# Mutating a minibinder against UPF0225 protein ABV408_14545

The target is UPF0225 protein ABV408_14545 from Pseudomonadota.

Target sequence: MHQTTPPATFPCPCGSGLGYADCCQPHHRGETLPATPEALMRSRYSAFAIGNLGHYLYHTWDPDTRDTALTPELLDQRDCDWLGLEILASSARGSQGTVTFKAHYRPLTATSGADASVLHERSRFRRRQGRWRYLDGEIAPSAASNVPQRNAPCPCGSGKKAKRCCHP

Starting binder: NPELAEALRDLSELATAMKSAMALAPIRKLLRQVRRVRRGAPFSRRAIRELIRDSREATERFAGVLEAYRRRQ

Computed backbone of the complex, before any changes:
Amino acid sequence: MHQTTPPATFPCPCGSGLGYADCCQPHHRGETLPATPEALMRSRYSAFAIGNLGHYLYHTWDPDTRDTALTPELLDQRDCDWLGLEILASSARGSQGTVTFKAHYRPLTATSGADASVLHERSRFRRRQGRWRYLDGEIAPSAASNVPQRNAPCPCGSGKKAKRCCHP
Amino acid sequence: NPELAEALRDLSELATAMKSAMALAPIRKLLRQVRRVRRGAPFSRRAIRELIRDSREATERFAGVLEAYRRRQ
Repeated sequence: MHQTTPPATFPCPCGSGLGYADCCQPHHRGETLPATPEALMRSRYSAFAIGNLGHYLYHTWDPDTRDTALTPELLDQRDCDWLGLEILASSARGSQGTVTFKAHYRPLTATSGADASVLHERSRFRRRQGRWRYLDGEIAPSAASNVPQRNAPCPCGSGKKAKRCCHP
Repeated sequence: NPELAEALRDLSELATAMKSAMALAPIRKLLRQVRRVRRGAPFSRRAIRELIRDSREATERFAGVLEAYRRRQ
């Protein structure tokens, strides 16, 4: 089964408010480089959300931290529905950067634990030869559930309730 | 349950070997659920079987990563 390319007006999965063609797609097509750690993080999130962009994920992952047994093919597969991205903070100092975010997801597997979940991570980035790459991330501990209430506003920023958007 | 013990070991090692939280998200969710069952959280027998199946599928997908990690130990 062939995966279809999203249409040009498809909203960018990263939640920037722009269409994919005007946000992450040029990065995925190799036409532009993300200029900041945040732009790279948004583009990597979109690649995970769309799927079959494992080559992009692989080559935007710093080889010093990327496991040597990982392959673009392993990264092509979508294991989750990625339901929304919320950037909480970002910074860059010289060749180093960080982004703190929440990513909402639902595993695609048919487990009893397939309810939506939240990944809260502070990711590190490094720039070499004009190119930002992902290094690694630390999971922030959660003191309470980060799954949004069904009637709360959707974390993707659509303005719809979570149950009517990313968290049905 | 020896199958849950195997799942715990395999998923824990994968989580240690892989350094991207987004790539690990399904692994980490499975690991959390295996830990909950082993601590006595109430899961049906069907839910436990599904958890074991899903854990095996995940570890099979990343078997190369797991084997490389084990060789480094």

All structures and binding changes here are computational predictions, unconfirmed by measurement.

## Ala21Phe

Binder Ala21 lies in a loop against the target's Leu119, Glu121 and Ile139. Computationally, the candidate carrying Ala21Phe binds less favorably than the starting design, which remains the reference. The binder adopts a different pose, with Phe21 against target Cys80, Trp82 and Tyr105. In this sequence, the ring apparently cannot be accommodated without rearranging the interface.

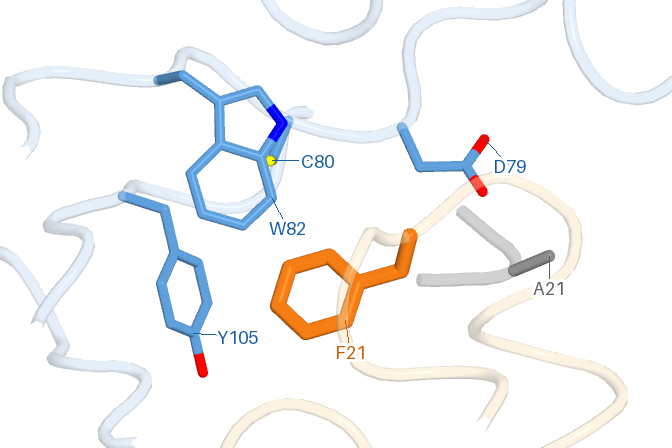
Ala21Phe near target Cys80, Trp82 and Tyr105, with the old binder laid onto the new pose (old side chain gray, new orange, target residues blue). Here and below, any dashes link polar atoms that lie close in one sampled model; the text follows the consensus of the predictions, so the two can differ.

## Lys19Ala/Ser20Gly/Phe43Ile/Glu50Asn

Binder Lys19 makes a backbone hydrogen bond to target Tyr134, and Ser20 rests against Trp61 and Tyr134. Binder Phe43 and Glu50 only graze the target around Ser112. Together, the mutations are predicted to impair binding severely, and they are discarded. No reliable pose emerges. Trimming two interface side chains may loosen the loop, but the four effects cannot be separated.

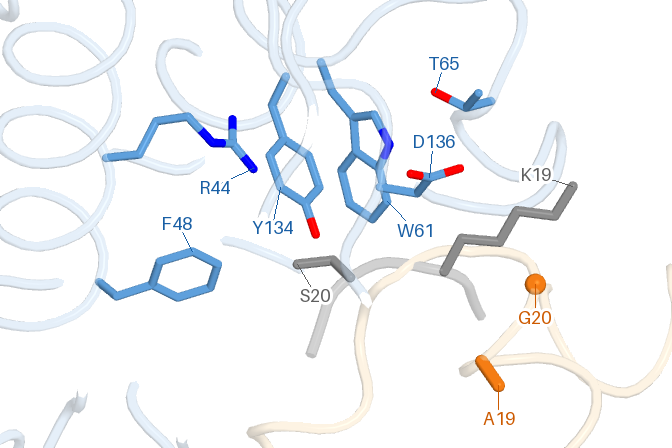
Lys19Ala and Ser20Gly near target Trp61, Tyr134 and Asp136, laid onto the reference pose.

## Lys29Trp

Binder Lys29, in helix 2, lies against target Pro107 and hydrogen-bonds to Ser117 and the backbone of Gly113 and Asp115. With Lys29Trp, predicted binding improves, and this candidate becomes the reference. Trp29 retains only the Pro107 contact, while binder Arg32 picks up a hydrogen bond to Ser117. A broad aromatic face against proline plausibly outweighs the flexible lysine's hydrogen bonds.

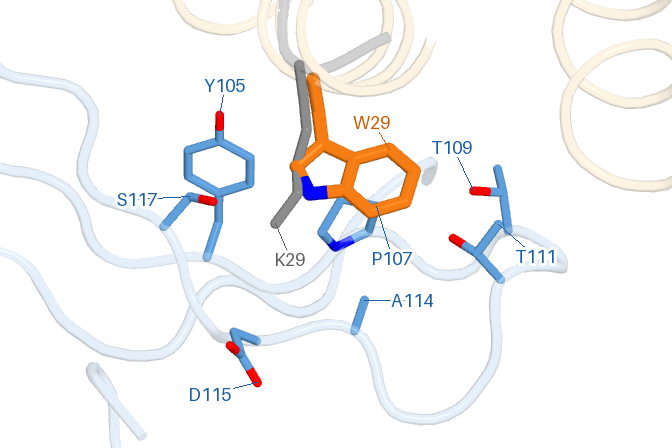
Lys29Trp beside target Pro107, Asp115 and Ser117.

## Ser20Asp

Binder Ser20 sits in the loop against target Trp61 and Tyr134. The computed verdict on Ser20Asp is stronger binding, so it joins Trp29 in the reference. Asp20 keeps both contacts, adds Phe48 and forms a salt bridge with target Arg44, although binder Met22 loses touch with Leu119. The gain likely comes from a short side chain placing a negative charge beside the arginine.

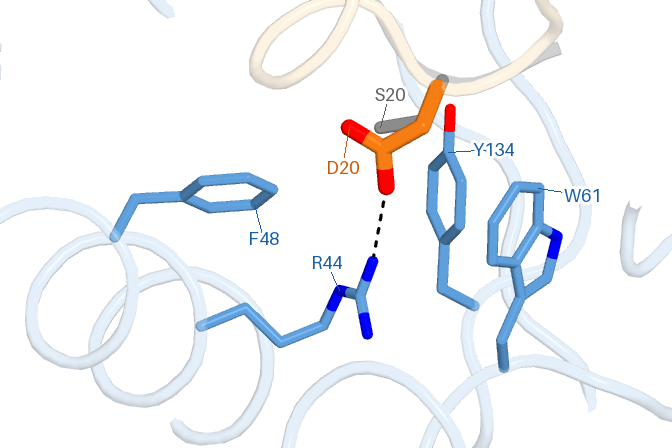
Ser20Asp among target Arg44, Phe48, Trp61 and Tyr134.

## Asp54Gly/Arg61Met/Phe62Leu/Val65Asn

All four positions belong to binder helix 3. Asp54 touches target Thr109. Arg61 forms a salt bridge with Asp79, hydrogen-bonds to the Leu74 backbone and contacts Gln77. Phe62 covers Leu70 and Leu74, and Val65 meets Ala69 and Leu70.

For this variant, modelled binding deteriorates sharply, and the reference stands. The binder has no dependable placement. Losing a charge pair, weakening nonpolar packing and putting glycine in a helix could each contribute.

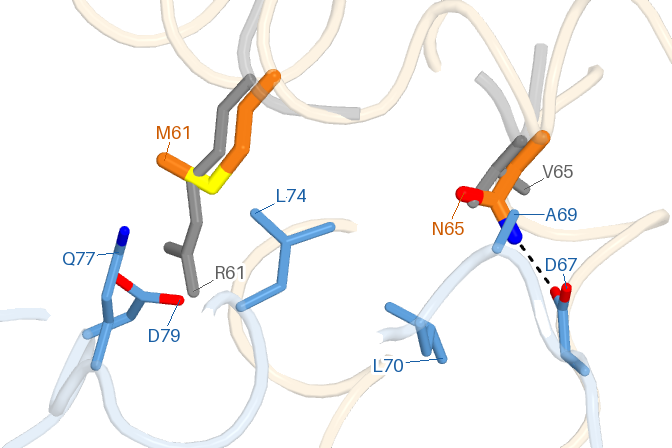
Arg61Met and Val65Asn near target Ala69, Leu70, Leu74, Gln77 and Asp79.

## Ala21Phe/Pro26Tyr/Glu50Arg/Asp54Asn

In the reference, binder Ala21 touches target Leu119, Pro26 in helix 2 meets Asp79 and Cys80, and Asp54 touches Thr109. Glu50 has no stable partner on the target. If these mutations are made, the binder is expected to bind much better, and all four are carried forward.

Phe21 now lies across Leu119, Glu121, Glu138 and Ile139 on the target's strands. Tyr26 contacts Asp79, Pro107 and Thr109, and hydrogen-bonds to Thr109. Asn54 still touches Thr109, and Arg50 remains unengaged. Binder Met22 regains Leu119, while Asp20 gives up Phe48.

The two rings plausibly fill out the interface, but no single mutation can be credited. Ala21Phe alone was unfavorable in the starting design, so its effect may depend on the residues around it.

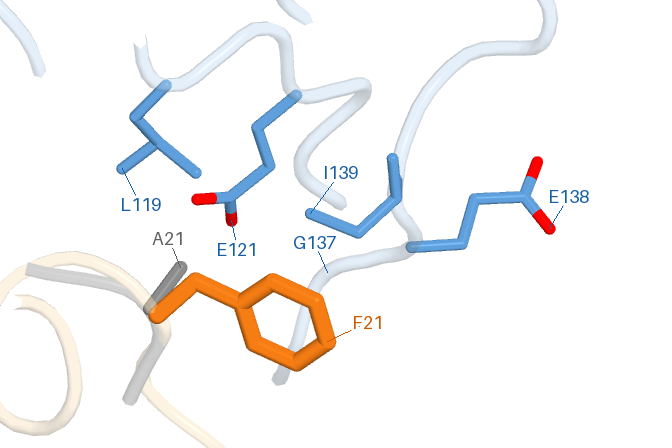
Ala21Phe beside target Leu119, Glu121, Glu138 and Ile139.

## Arg61Glu

Binder Arg61 links helix 3 to target Asp79, Gln77 and the Leu74 backbone. In the calculation, the candidate carrying Arg61Glu binds far less favorably than the reference and is dropped. No trustworthy pose is found. Glutamate would face Asp79 with a like charge and cannot donate a hydrogen bond to the backbone, which suggests that the arginine is an anchor.

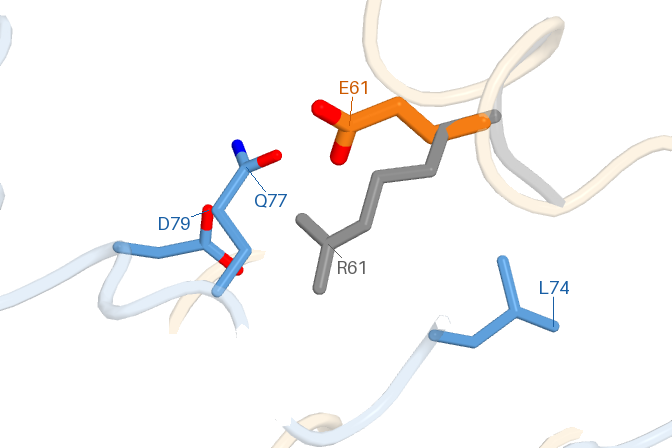
Arg61Glu near target Leu74, Gln77 and Asp79, laid onto the reference pose.

## Asp20Gln

Binder Asp20 pairs with target Arg44 while nestling against Trp61 and Tyr134. Asp20Gln is predicted to weaken binding greatly, so aspartate stays. The model yields no convincing complex. Glutamine is both neutral and longer, and either difference could upset the fit.

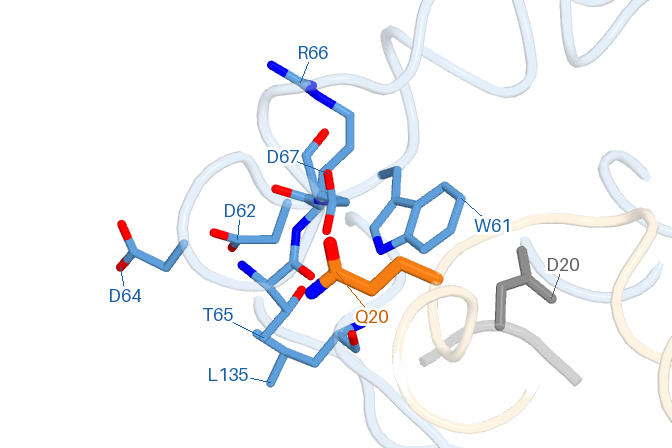
Asp20Gln near target Trp61, Thr65 and Asp67, laid onto the reference pose.

## Asp20Glu

This mutation lengthens binder Asp20, the partner of target Arg44, by one methylene group while keeping its charge. With Asp20Glu, predicted binding falls far below that of the reference, which is retained.

The pose shifts. Glu20 hydrogen-bonds to target Tyr134 and touches Gly137, but it lacks the salt bridge and approaches the like charge of Glu121. Binder Phe21 loses Ile139, Tyr26 loses its hydrogen bond to Thr109, and Trp29 loses a contact with Ala110. Length therefore seems critical, since short, neutral serine held this site while neither longer residue does.

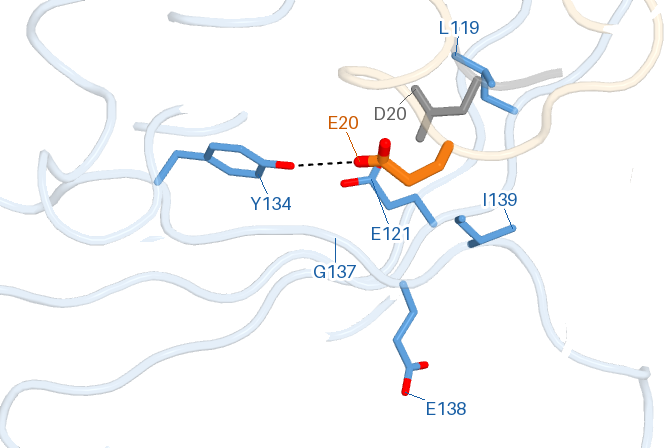
Asp20Glu near target Glu121, Tyr134 and Gly137, with the old binder laid onto the new pose.

## Lys19Glu/Arg28Glu/Arg32Lys/Arg72Gly

Besides its backbone bond to target Tyr134, binder Lys19 now touches Asp136. In helix 2, Arg28 brushes Ile139 and Arg32 hydrogen-bonds to Tyr105. Arg72, in helix 3, forms a salt bridge with Asp67.

The computed verdict is much weaker binding, and none of the mutations is kept. The binder's placement is unresolved. Two charge reversals near the target's acidic Asp136 and Glu138 could cause repulsion, though this candidate isolates no cause.

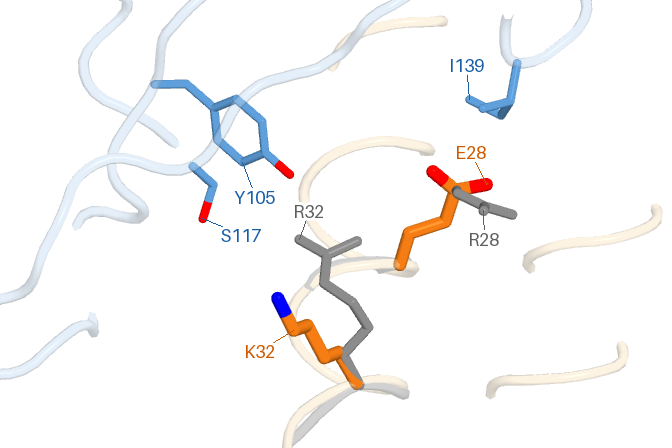
Arg32Lys and Arg28Glu near target Tyr105, Ser117 and Ile139, laid onto the reference pose.

## Phe21Leu/Ala25Ile/Arg28Lys/Arg72Leu

Binder Phe21 covers the target patch around Leu119, and Ala25 in helix 2 sits against Trp82 and Tyr105. Arg28 skims Ile139, and Arg72 pairs with Asp67. For this variant, binding is expected to deteriorate markedly, so the reference is unchanged. No credible pose results. Isoleucine may crowd the aromatic residues facing position 25, and leucine may cover less than Phe21, but neither is tested alone.

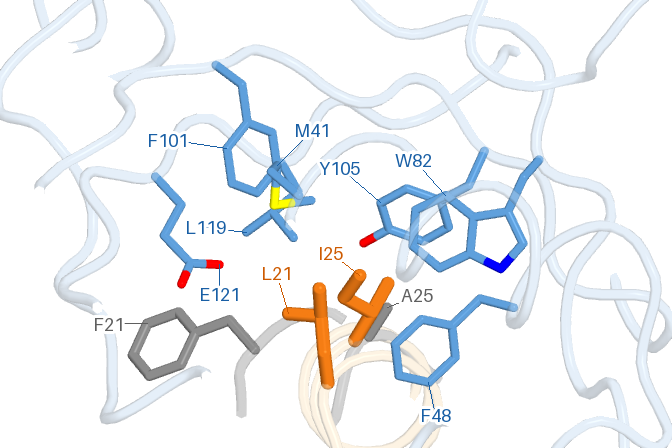
Phe21Leu and Ala25Ile near target Trp82, Tyr105, Leu119 and Glu121, laid onto the reference pose.

## Arg72Gln

Binder Arg72, next to the C-terminus, makes a salt bridge with target Asp67. If Arg72Gln is made, the binder is predicted to bind about equally well, and the reference keeps its arginine. Gln72 makes no lasting target contact. The bridge thus appears dispensable, perhaps because it is exposed to water at a mobile helix end. Its loss alone is unlikely to explain the previous two results.

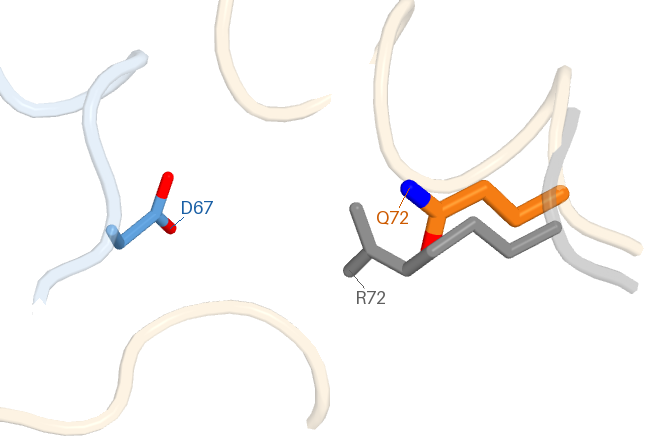
Arg72Gln near target Asp67.

## Phe21Pro

Binder Phe21 spreads over target Leu119, Glu121, Glu138 and Ile139. Computationally, the Phe21Pro candidate binds far less favorably than the reference and is set aside. It has no well-defined pose. Proline removes the aromatic surface and constrains the backbone, which may distort the loop that also positions Asp20.

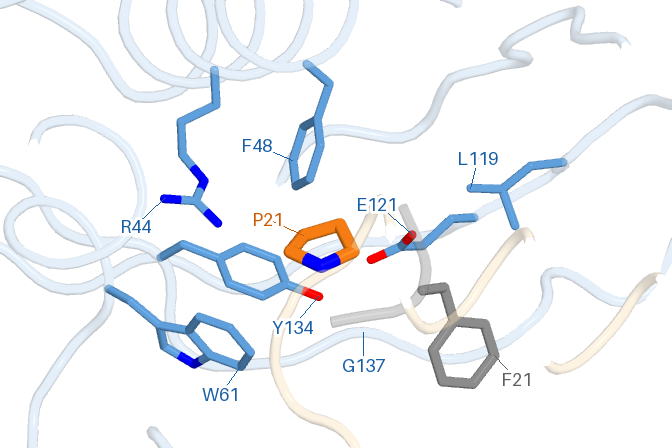
Phe21Pro near target Leu119, Glu121 and Tyr134, laid onto the reference pose.

## Trp29Met

Binder Trp29 rests on target Pro107 and Ala110. Trp29Met is predicted to impair binding heavily, so tryptophan remains. The complex cannot be modelled with confidence. Methionine is nonpolar but, like the original lysine, slender and flexible, which suggests that this site favors a broad, rigid ring.

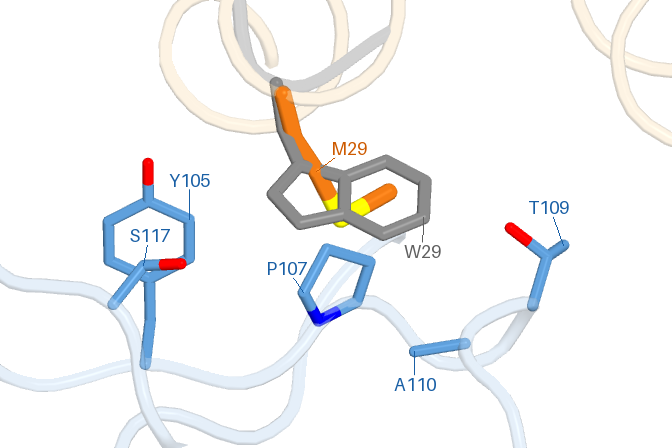
Trp29Met near target Pro107 and Ala110, laid onto the reference pose.

## Lys19Arg

Binder Lys19 touches target Asp136 and makes its backbone hydrogen bond to Tyr134. With Lys19Arg, predicted binding drops steeply, and the reference is kept. The pose shifts, leaving Arg19 without a persistent target contact. The bulkier guanidinium group may fit poorly, but the contacts do not explain so large an effect from a mutation that preserves charge.

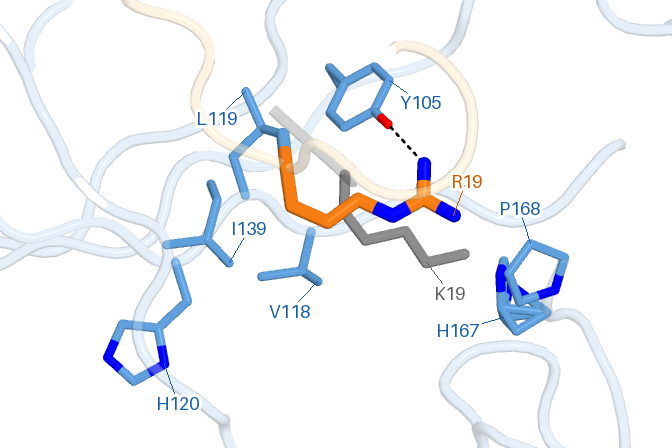
Lys19Arg near target Leu119, His120 and Ile139, with the old binder laid onto the new pose.

## What the predictions favor

The best design carries Ser20Asp/Ala21Phe/Pro26Tyr/Lys29Trp/Glu50Arg/Asp54Asn. It is predicted to bind far better than the starting design, through a confidently modelled interface.

Final binder: NPELAEALRDLSELATAMKDFMALAYIRWLLRQVRRVRRGAPFSRRAIRRLIRNSREATERFAGVLEAYRRRQ

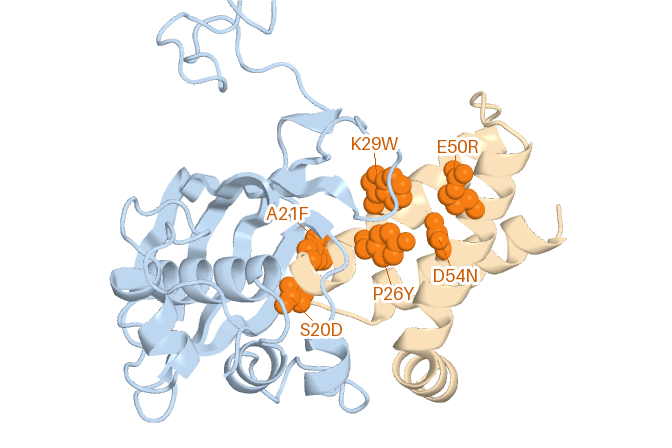
The final complex, with the target pale blue, the binder pale orange and side chains that differ from the start as orange spheres.

In the binder's loop, the predictions favor lysine at 19 beside target Asp136 and a short acid at 20 to meet Arg44. Phenylalanine at 21 suits the patch around Leu119, although it appears in a favorable candidate only alongside other mutations.

In helix 2, they favor tryptophan at 29 against target Pro107, with Tyr26 reaching Thr109. Binder Met22, never mutated, contacts target Tyr45, Phe48, Trp82, Phe101 and Leu119, and small Ala25 fits against Trp82 and Tyr105.

In helix 3, they favor arginine at 61 opposite target Asp79. Nonpolar Phe62 and Val65 cover the region around Leu70, though neither is tested individually. The salt bridge from position 72 appears optional.

The models argue against arginine at 19, glutamate or glutamine at 20, proline at 21, methionine at 29 and an acid at 61. At the key positions, preserving charge or nonpolar character appears insufficient unless the side chain's length and shape also fit.